The target was a bacterial PhnB-like domain-containing protein, and the binder was a minibinder of 83 residues built from four helices.

Target sequence: MIQQKITPCLWVEKDAKSVAEYYLSIFKDGKLKDYRLFTKMPKDGNPDSDDLSGEFETAVMDLAGVEFSILAAGPLFKFNEAISLVINCKDQAEVDYYWDALTTNGGEEGPCGWCKDKYGLSWQVVPTEYFDLIHNSDPVISRKAMMNTFKQKKLIISELK

Starting design: LFGLEFDPDDTPIERAVQILGAAVILSGGEKEAFKALYEKGYAEAPEEDKADVKELFEIAIENDSWLNFPTVAYQAVPLKKLR

This is the structural model for those sequences.
Amino acid sequence: MIQQKITPCLWVEKDAKSVAEYYLSIFKDGKLKDYRLFTKMPKDGNPDSDDLSGEFETAVMDLAGVEFSILAAGPLFKFNEAISLVINCKDQAEVDYYWDALTTNGGEEGPCGWCKDKYGLSWQVVPTEYFDLIHNSDPVISRKAMMNTFKQKKLIISELK
Amino acid sequence: LFGLEFDPDDTPIERAVQILGAAVILSGGEKEAFKALYEKGYAEAPEEDKADVKELFEIAIENDSWLNFPTVAYQAVPLKKLR
């Protein structure tokens, strides 16, 4: 039995349920564990507002065996490259799957296996063979892999050889 | 150079990526500062490493991937000792 003492919490602007559903469409073994909608809040966080159309949401989901919380509480905070999530892929087929899923529909490709999803969260999509290539004891192999890594966005194992 | 202490087992390409990674860090992510630090790193690099420093720099500038030097250096060199 694993007790998860550290739970990532993702601050997003709105619609925590759609955010969860987006990630669950990518990590198909995952599940939504909780969703809550809080309505009739003063608009824009102004406690004196007569406009009670303010909302915020929370969700809890499992992705790849890790529990995540989602807080949809307005545009105050945004993701950046200072934190990233690494997907360790077993082969090129998994790299292709996650890369395509994360970089389409508003995502963004980056160099050397980095990308952003449509919410701006940073990911690294990395096949385990990449490490064997760039760290190879044969300097002909590691040099070629290193040089070609800096030419790529999505990592393509056959082009690192 | 840049405060780096190389492992005796490092290859020329592994030293090159460490030199360029340090140049990125010291540049604060500013491209012209990085290019200036590259010139220093190239000039002061061990002779056997200069070709790799230059070629890796040129590839990364051409492909706009130079900000990734610290990450790739970390992946290549520290993982060598953990695997």

Every structure and every outcome described here was computed, not measured, so real experiments could tell a different story.

In its predicted pose, the starting design laid helices 1, 3 and 4 against the target. The centre was greasy: the binder's Val17, Leu56, Ile59, Phe69 and Val72 all met the target's Phe150, with the target's Met146 and Met147 close by. Beside it, the binder's Asp52 and Glu55 formed salt bridges with the target's Arg143, and Ile59 and Asn63 lay against the target's Lys151. Helix 4 ran on past the target's Pro111 and Cys112, where the binder's Asn68 sat, to the target's Tyr130, Phe131 and Ile134, met by the binder's Gln75 and Ala76. Helix 2 did not touch the target.

## K40E/N68Q/K81R

This variant changed Lys40 on helix 2 and Asn68 and Lys81 on helix 4. It outperformed the starting design in silico and became the current lead. Positions 40 and 81 had no steady target contact before or after. At position 68, asparagine had touched the target's Pro111 and Cys112; glutamine kept Cys112, gave up Pro111, and gained packing and a hydrogen bond with Trp114. Glutamine's extra length probably allowed that reach, but the three substitutions were not separated, so the improvement cannot be assigned to it.

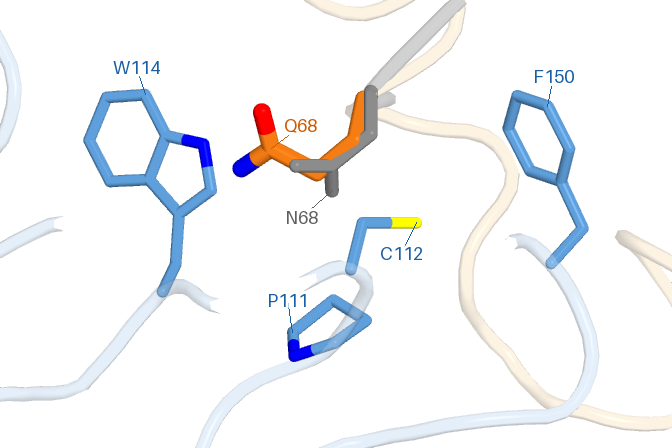
N68Q beside the target's Pro111, Cys112, Trp114 and Phe150, with the old side chain in gray, the new one in orange and the target's residues in blue. In every panel, a dashed line is a polar contact in that particular model; the text follows the consensus of the predictions, so the two can differ.

## F57Y

Phe57 lies on helix 3, between the interface residues Leu56 and Ile59. Its replacement by tyrosine was predicted to be tolerated, ranking about level with the current lead, which stayed in place. Neither side chain touched the target. The neighbouring Leu56 regained packing on the target's Met146, with no visible benefit. The added hydroxyl probably mattered little because it did not meet the target.

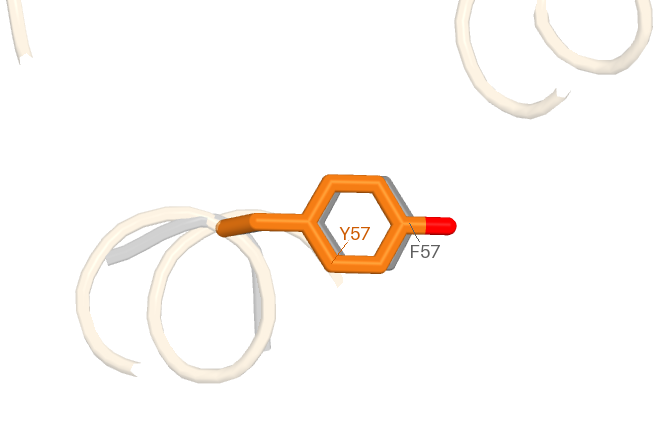
F57Y on helix 3, where no target residue is close enough to be drawn.

## A76P

Ala76 sits towards the end of helix 4, where it packed on the target's Met146. With proline there, the variant ranked about the same, and the current lead was kept. Proline lost the Met146 contact, and the binder's Gln75 lost its packing and hydrogen bond with the target's Tyr130. Around helix 1, Thr11 and Ile13 gained packing on the target's Ser137 and Ser142, and Glu14 gained a hydrogen bond to His135. These new contacts may have offset the losses.

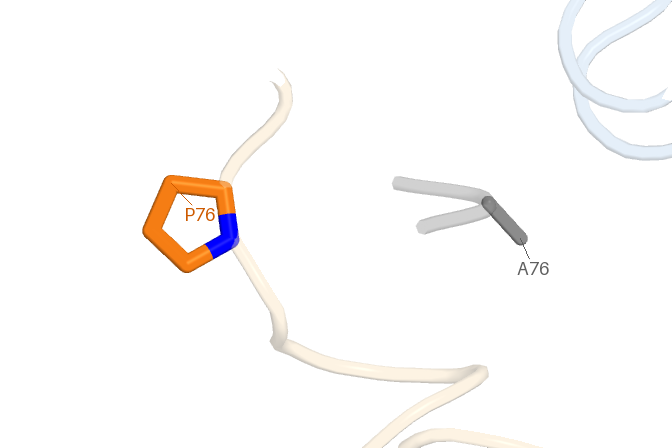
A76P with the old binder laid onto the new pose, where no target residue is close enough to be drawn.

## I13P/E55D/A76G

Here the substitutions fell on helix 1 (Ile13), helix 3 (Glu55) and helix 4 (Ala76). Predicted affinity decreased, and the current lead was retained. Ile13 had packed on the target's Arg143, Met146 and Met147; proline kept Arg143 but exchanged the methionines for Pro139 and Ser142. Aspartate at 55 still packed on Met147 but lost the salt bridge to Arg143, and glycine at 76 lost Met146. Less greasy contact and a missing charge pair could both have contributed; the variant does not show which mattered more.

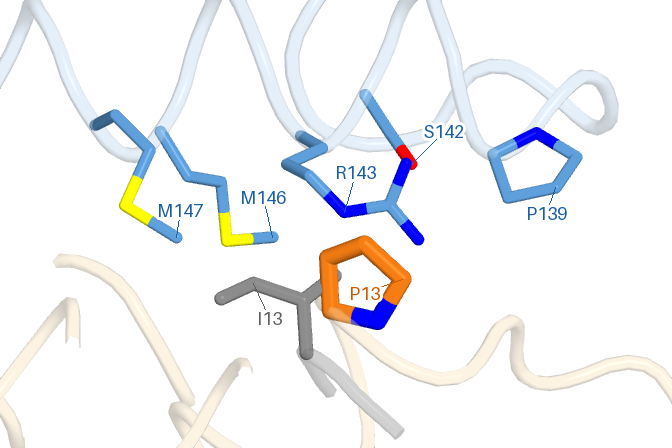
I13P beside the target's Pro139, Ser142, Arg143, Met146 and Met147.

## D64M/T71F/Q75I

Asp64 occupies the loop before helix 4, at the edge of the target's Pro111, while Thr71 and Gln75 lie on helix 4. Together, D64M, T71F and Q75I were predicted to be severely damaging, so the current lead stood. In that lead, Thr71 packed on the target's Trp114, and Gln75 packed on Tyr130 and Phe131, with hydrogen bonds from its side chain to Tyr130 and from its backbone to His135. The variant's placement was too uncertain to assign new contacts. Isoleucine cannot replace glutamine's side-chain hydrogen bond, which may be part of the reason, but the three changes came together.

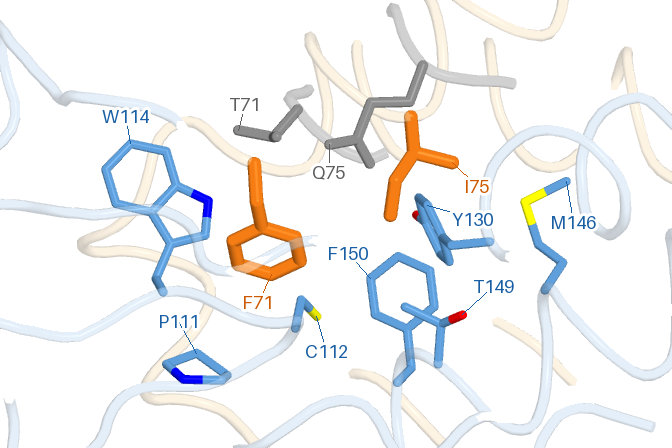
Q75I and T71F, with the variant laid onto the earlier design's pose, near target residues including Trp114, Tyr130 and Phe150.

## A76F

Phenylalanine replaced Ala76, the helix 4 residue that packed on the target's Met146. The variant underperformed in silico, and the current lead did not change. Phenylalanine still met Met146, but elsewhere the binder's Val17 lost its packing on the target's Phe150 and Asp52 lost its packing on Arg143. The likely reason is size: a large ring where alanine had fitted may have shifted the neighbouring contacts.

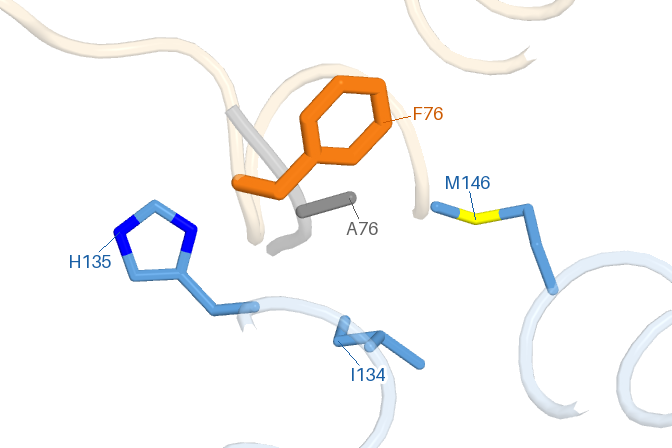
A76F beside the target's Ile134, His135 and Met146.

## P78A

Pro78 lies near the end of helix 4 and had no steady target contact. Its substitution by alanine was predicted to be advantageous, and the variant became the current lead. Alanine did not touch the target either; the differences appeared around it. The binder's Leu79 gained packing on the target's Phe131, and Lys80 and Arg83 gained packing on His135, while Val17 lost Met146 but kept Phe150. Alanine suits a helix better than proline does, so the end of helix 4 may have settled more favourably.

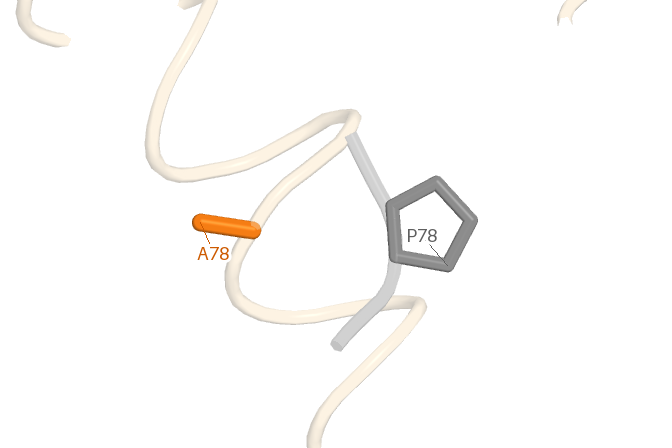
P78A with the old binder laid onto the new pose, where no target residue is close enough to be drawn.

## V17Q/N63Y/L79W

Val17 on helix 1 packed on the target's Phe150, Asn63 on helix 3 on Lys151, and Leu79 on helix 4 on Phe131. With all three replaced, the variant ranked far lower than the current lead, which remained. Glutamine at 17 contacted Met146 instead of Phe150, tyrosine at 63 kept Lys151, and tryptophan at 79 kept Phe131 and added His135. Elsewhere, the binder's Asp52 lost packing on Arg143 and Met147, and Ala60 lost Phe150. A polar glutamine is a poor match for this greasy surface, which may explain part of the drop.

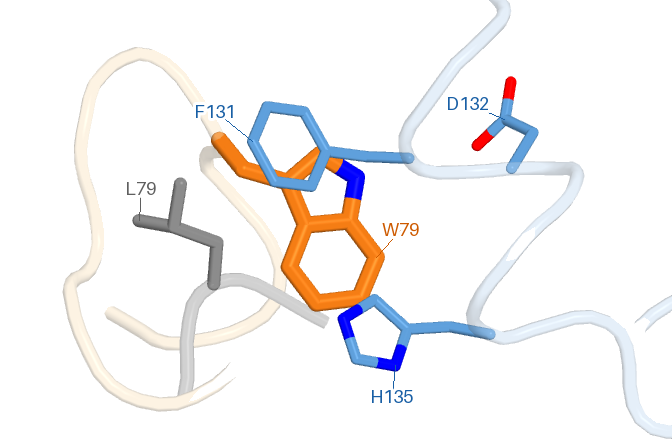
L79W with the old binder laid onto the new pose, beside the target's Phe131, Asp132 and His135.

## V17Y/E55L/Q75Y

This variant altered Val17 on helix 1, Glu55 on helix 3 and Gln75 on helix 4. It was expected to hurt binding badly, and the current lead held its place. Tyrosine at 17 packed on the target's Met146 and Phe150 and formed a hydrogen bond to the Met146 backbone. Leucine at 55 kept Met147 but lost the salt bridge to Arg143. Tyrosine at 75 kept the hydrogen bond to Gln124 and packing on Phe131 but lost Tyr130. Removing Glu55's negative charge opposite Arg143 is a plausible cause, though not an isolated one.

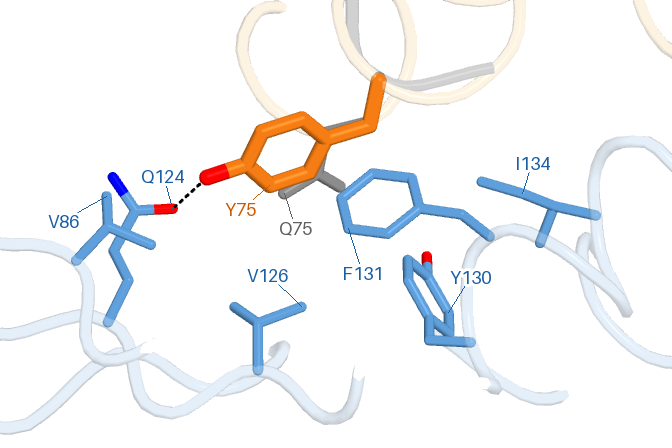
Q75Y near target residues including Gln124, Tyr130, Phe131 and Ile134.

## F69W

Phe69, on helix 4, packed on the target's Phe150. As a lone substitution, tryptophan caused a large predicted loss, leaving the current lead unchanged. The new side chain still packed on Phe150, yet the binder's Val17 and Ala60 both lost contact with that residue, and Asp52 lost packing on Arg143. Tryptophan's greater bulk probably disturbed the shared packing around Phe150.

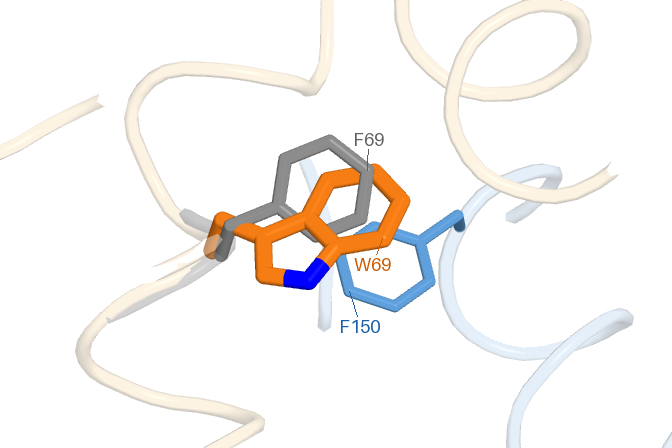
F69W beside the target's Phe150.

## I59A/L79M/K80Q

Ile59 on helix 3 packed on the target's Met147, Phe150 and Lys151; on helix 4, Leu79 met Phe131 and Lys80 met His135. Changing all three produced a variant that ranked far below the current lead, which was kept. Alanine at 59 reached only Lys151, whereas methionine at 79 and glutamine at 80 kept their contacts. The binder's Gln75 also lost its hydrogen bond to Gln124, and Arg83 lost His135. Alanine's small size probably left the centre underfilled, but I59A was not tested alone.

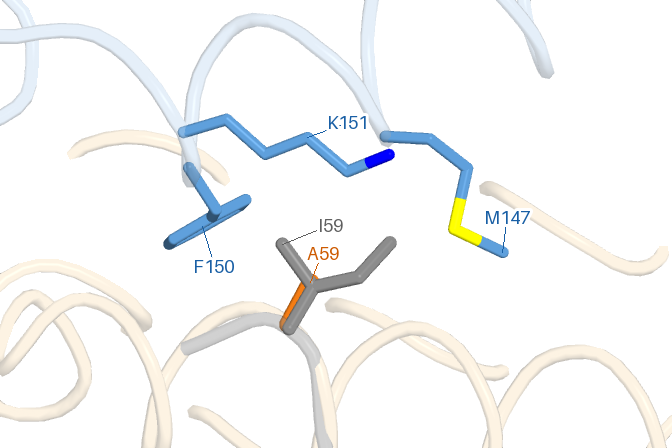
I59A beside the target's Met147, Phe150 and Lys151.

## Q68A

Gln68, on helix 4, packed on the target's Cys112 and Trp114 and was hydrogen-bonded to Trp114. Its replacement by alanine left predicted affinity about level, and the current lead was unchanged. Alanine kept only Cys112. The binder's Ser65 lost packing on Pro111, while Thr71 gained a hydrogen bond to Trp114. That new bond may have made up for the lost one.

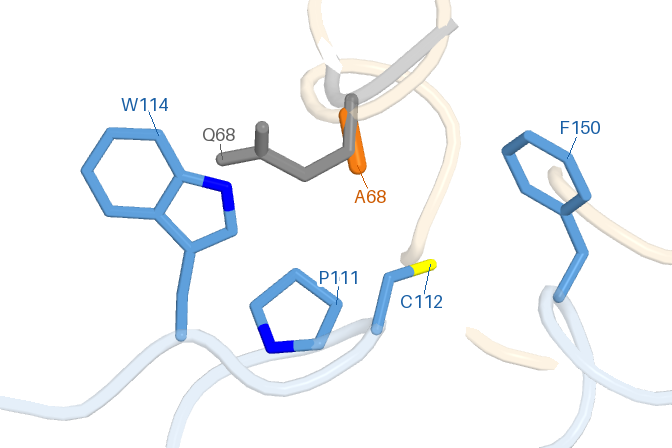
Q68A beside the target's Pro111, Cys112, Trp114 and Phe150.

## R83S

Arg83, the last residue of the binder, packed on the target's Phe131 and His135 from a loop. Serine in its place was predicted to be tolerated, with no clear shift in rank, so the current lead stayed. The shorter side chain had no steady target contact. The arginine's contacts therefore seem to have contributed little, perhaps because they lay at the edge of the interface.

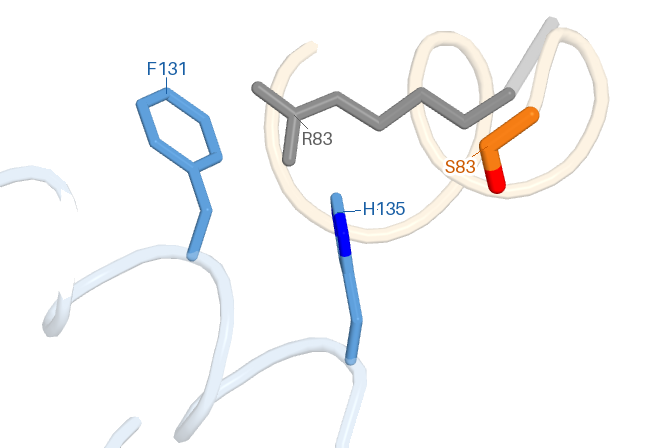
R83S beside the target's Phe131 and His135.

## E55D/F69V/A76I

The substitutions were at Glu55 on helix 3 and at Phe69 and Ala76 on helix 4. Predicted affinity fell far below that of the current lead, which was retained. Aspartate kept the salt bridge to the target's Arg143 but lost packing on Met147. Valine at 69 still touched Phe150, and isoleucine at 76 still touched Met146. Elsewhere, the binder's Val17 and Ala60 lost Phe150, and Asp52 lost Met147. Valine fills less space than phenylalanine, which may have weakened the centre, but the effects were not separated.

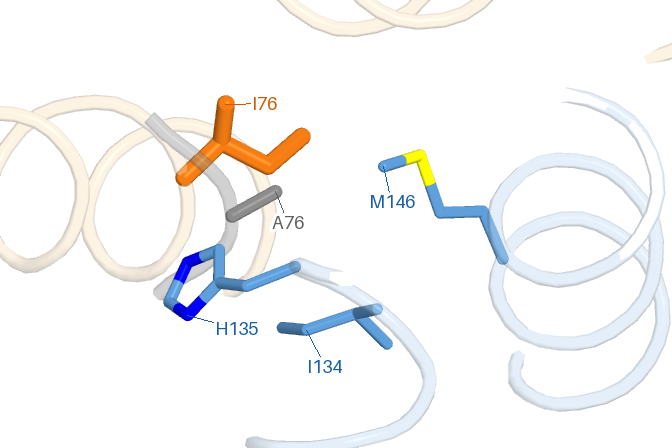
A76I beside the target's Ile134, His135 and Met146.

## F69P

Proline replaced Phe69 in the part of helix 4 that faced the target's Phe150. On its own, this substitution was predicted to be strongly damaging, and the current lead persisted. Proline still touched Phe150, but the binder's Ala60 lost that residue, Thr71 lost Trp114 and Val72 lost Cys112; Gln68 gained Pro111. Proline has no aromatic ring and fits poorly within a helix, a likely reason for the wider loss.

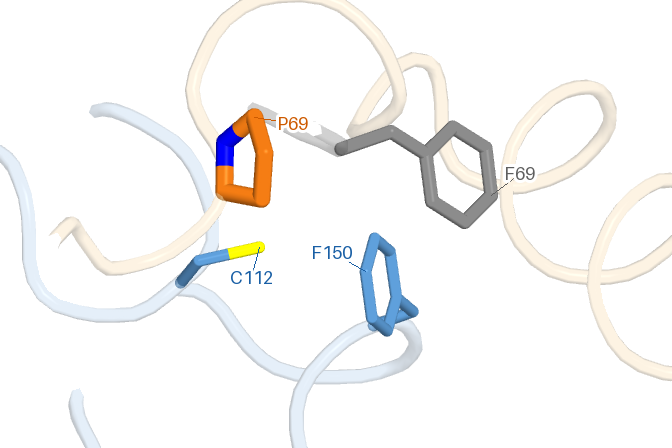
F69P with the old binder laid onto the new pose, beside the target's Cys112 and Phe150.

## V17L/L56Y/Q68L

Val17 on helix 1, Leu56 on helix 3 and Gln68 on helix 4 were changed together. The variant underperformed the current lead by a wide margin, and the lead stayed. Leucine at 17 regained the target's Met146 and kept Phe150; tyrosine at 56 did likewise and also kept Met147. Leucine at 68 packed on Pro111, Cys112 and Trp114 without the hydrogen bond. However, the binder's Asp52 lost packing on Arg143 and Met147, and Ala60 lost Phe150. The larger side chains at 17 and 56 may have crowded the centre.

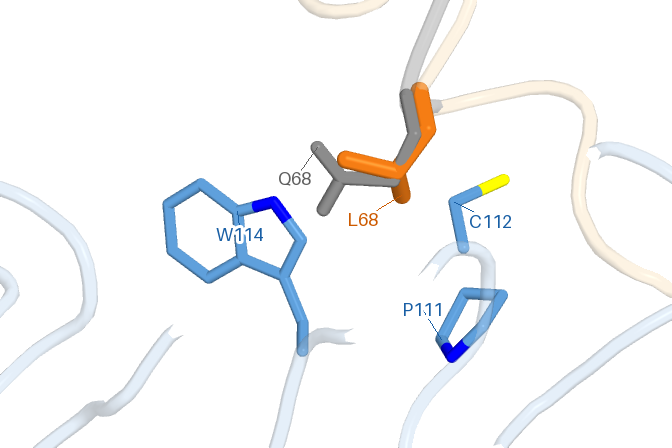
Q68L beside the target's Pro111, Cys112 and Trp114.

## K31E/Q68Y/F69L

Lys31 on helix 2 had no steady target contact, while Gln68 and Phe69 on helix 4 met the target's Cys112 and Trp114, and Phe150, respectively. Their joint replacement was predicted to be roughly neutral, so the current lead was kept. Glutamate at 31 remained clear of the target. Tyrosine at 68 lost the hydrogen bond to Trp114 but packed on Pro111, Cys112 and Trp114. Leucine at 69 still packed on Phe150, although the binder's Ala60 no longer did. Both new helix 4 side chains could still offer nonpolar surface, which may be why the combination was tolerated.

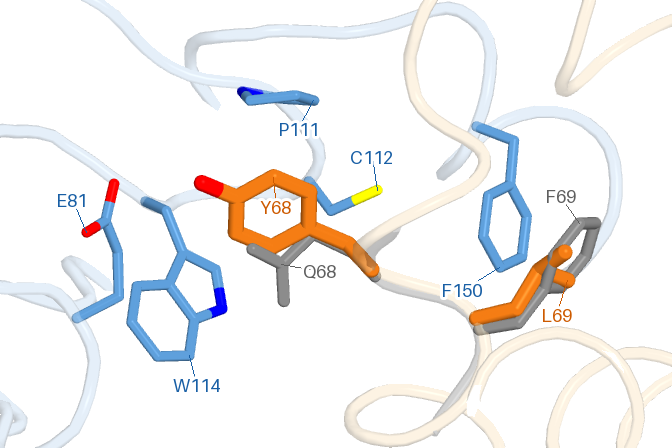
Q68Y and F69L near target residues including Pro111, Cys112, Trp114 and Phe150.

## The final design

The best design overall was the P78A variant, which also carried K40E, N68Q and K81R. It ranked far higher than the starting design in the predictions.

Final design: LFGLEFDPDDTPIERAVQILGAAVILSGGEKEAFKALYEEGYAEAPEEDKADVKELFEIAIENDSWLQFPTVAYQAVALKRLR

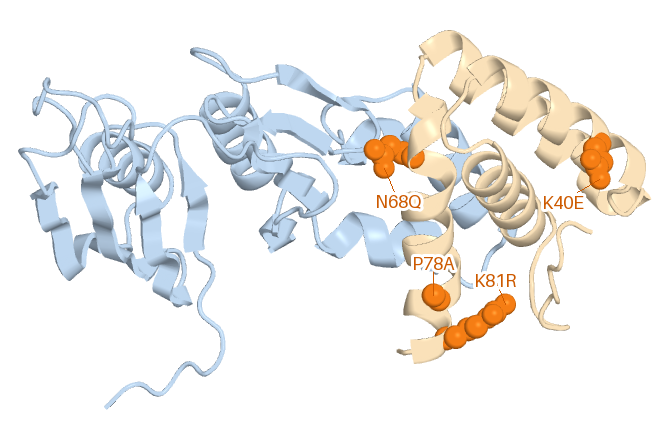
The whole final complex, with the target in pale blue, the binder in pale orange and the four changed side chains as orange spheres.

## What this target wants from a binder

The predictions favored a greasy, closely fitted centre against the target's Met146, Met147 and Phe150, supplied by the binder's Ile13, Val17, Leu56, Ile59, Phe69 and Val72. Position 69 gave the clearest evidence: tryptophan and proline were each strongly damaging alone, whereas leucine was tolerated in a combination. At 17, valine is the safest choice, since glutamine, tyrosine and leucine all appeared in poor variants, though never alone. Ile59 is likewise worth keeping, with the same doubt about alanine.

Beside that centre, acidic residues at 52 and 55 suit the target's Arg143. Glutamate at 55 is the cautious choice, because every variant that replaced it ranked lower, always with other changes present. At 76, a small residue looks best: phenylalanine alone hurt, while proline was tolerated. Gln75 is also worth keeping, as both variants that replaced it did badly, yet its contacts with Tyr130 were lost in the A76P variant without a clear penalty.

Other positions were more forgiving. Position 68 accepted alanine alone and tyrosine in a combination, so its hydrogen bond to Trp114 does not appear essential. Arg83 could become serine. Alanine at 78 was predicted to help without touching the target, a reminder that a helix's own fit can matter as much as a new contact. Above all, the predictions advise against adding bulk at 69 or 76, or a proline at 69.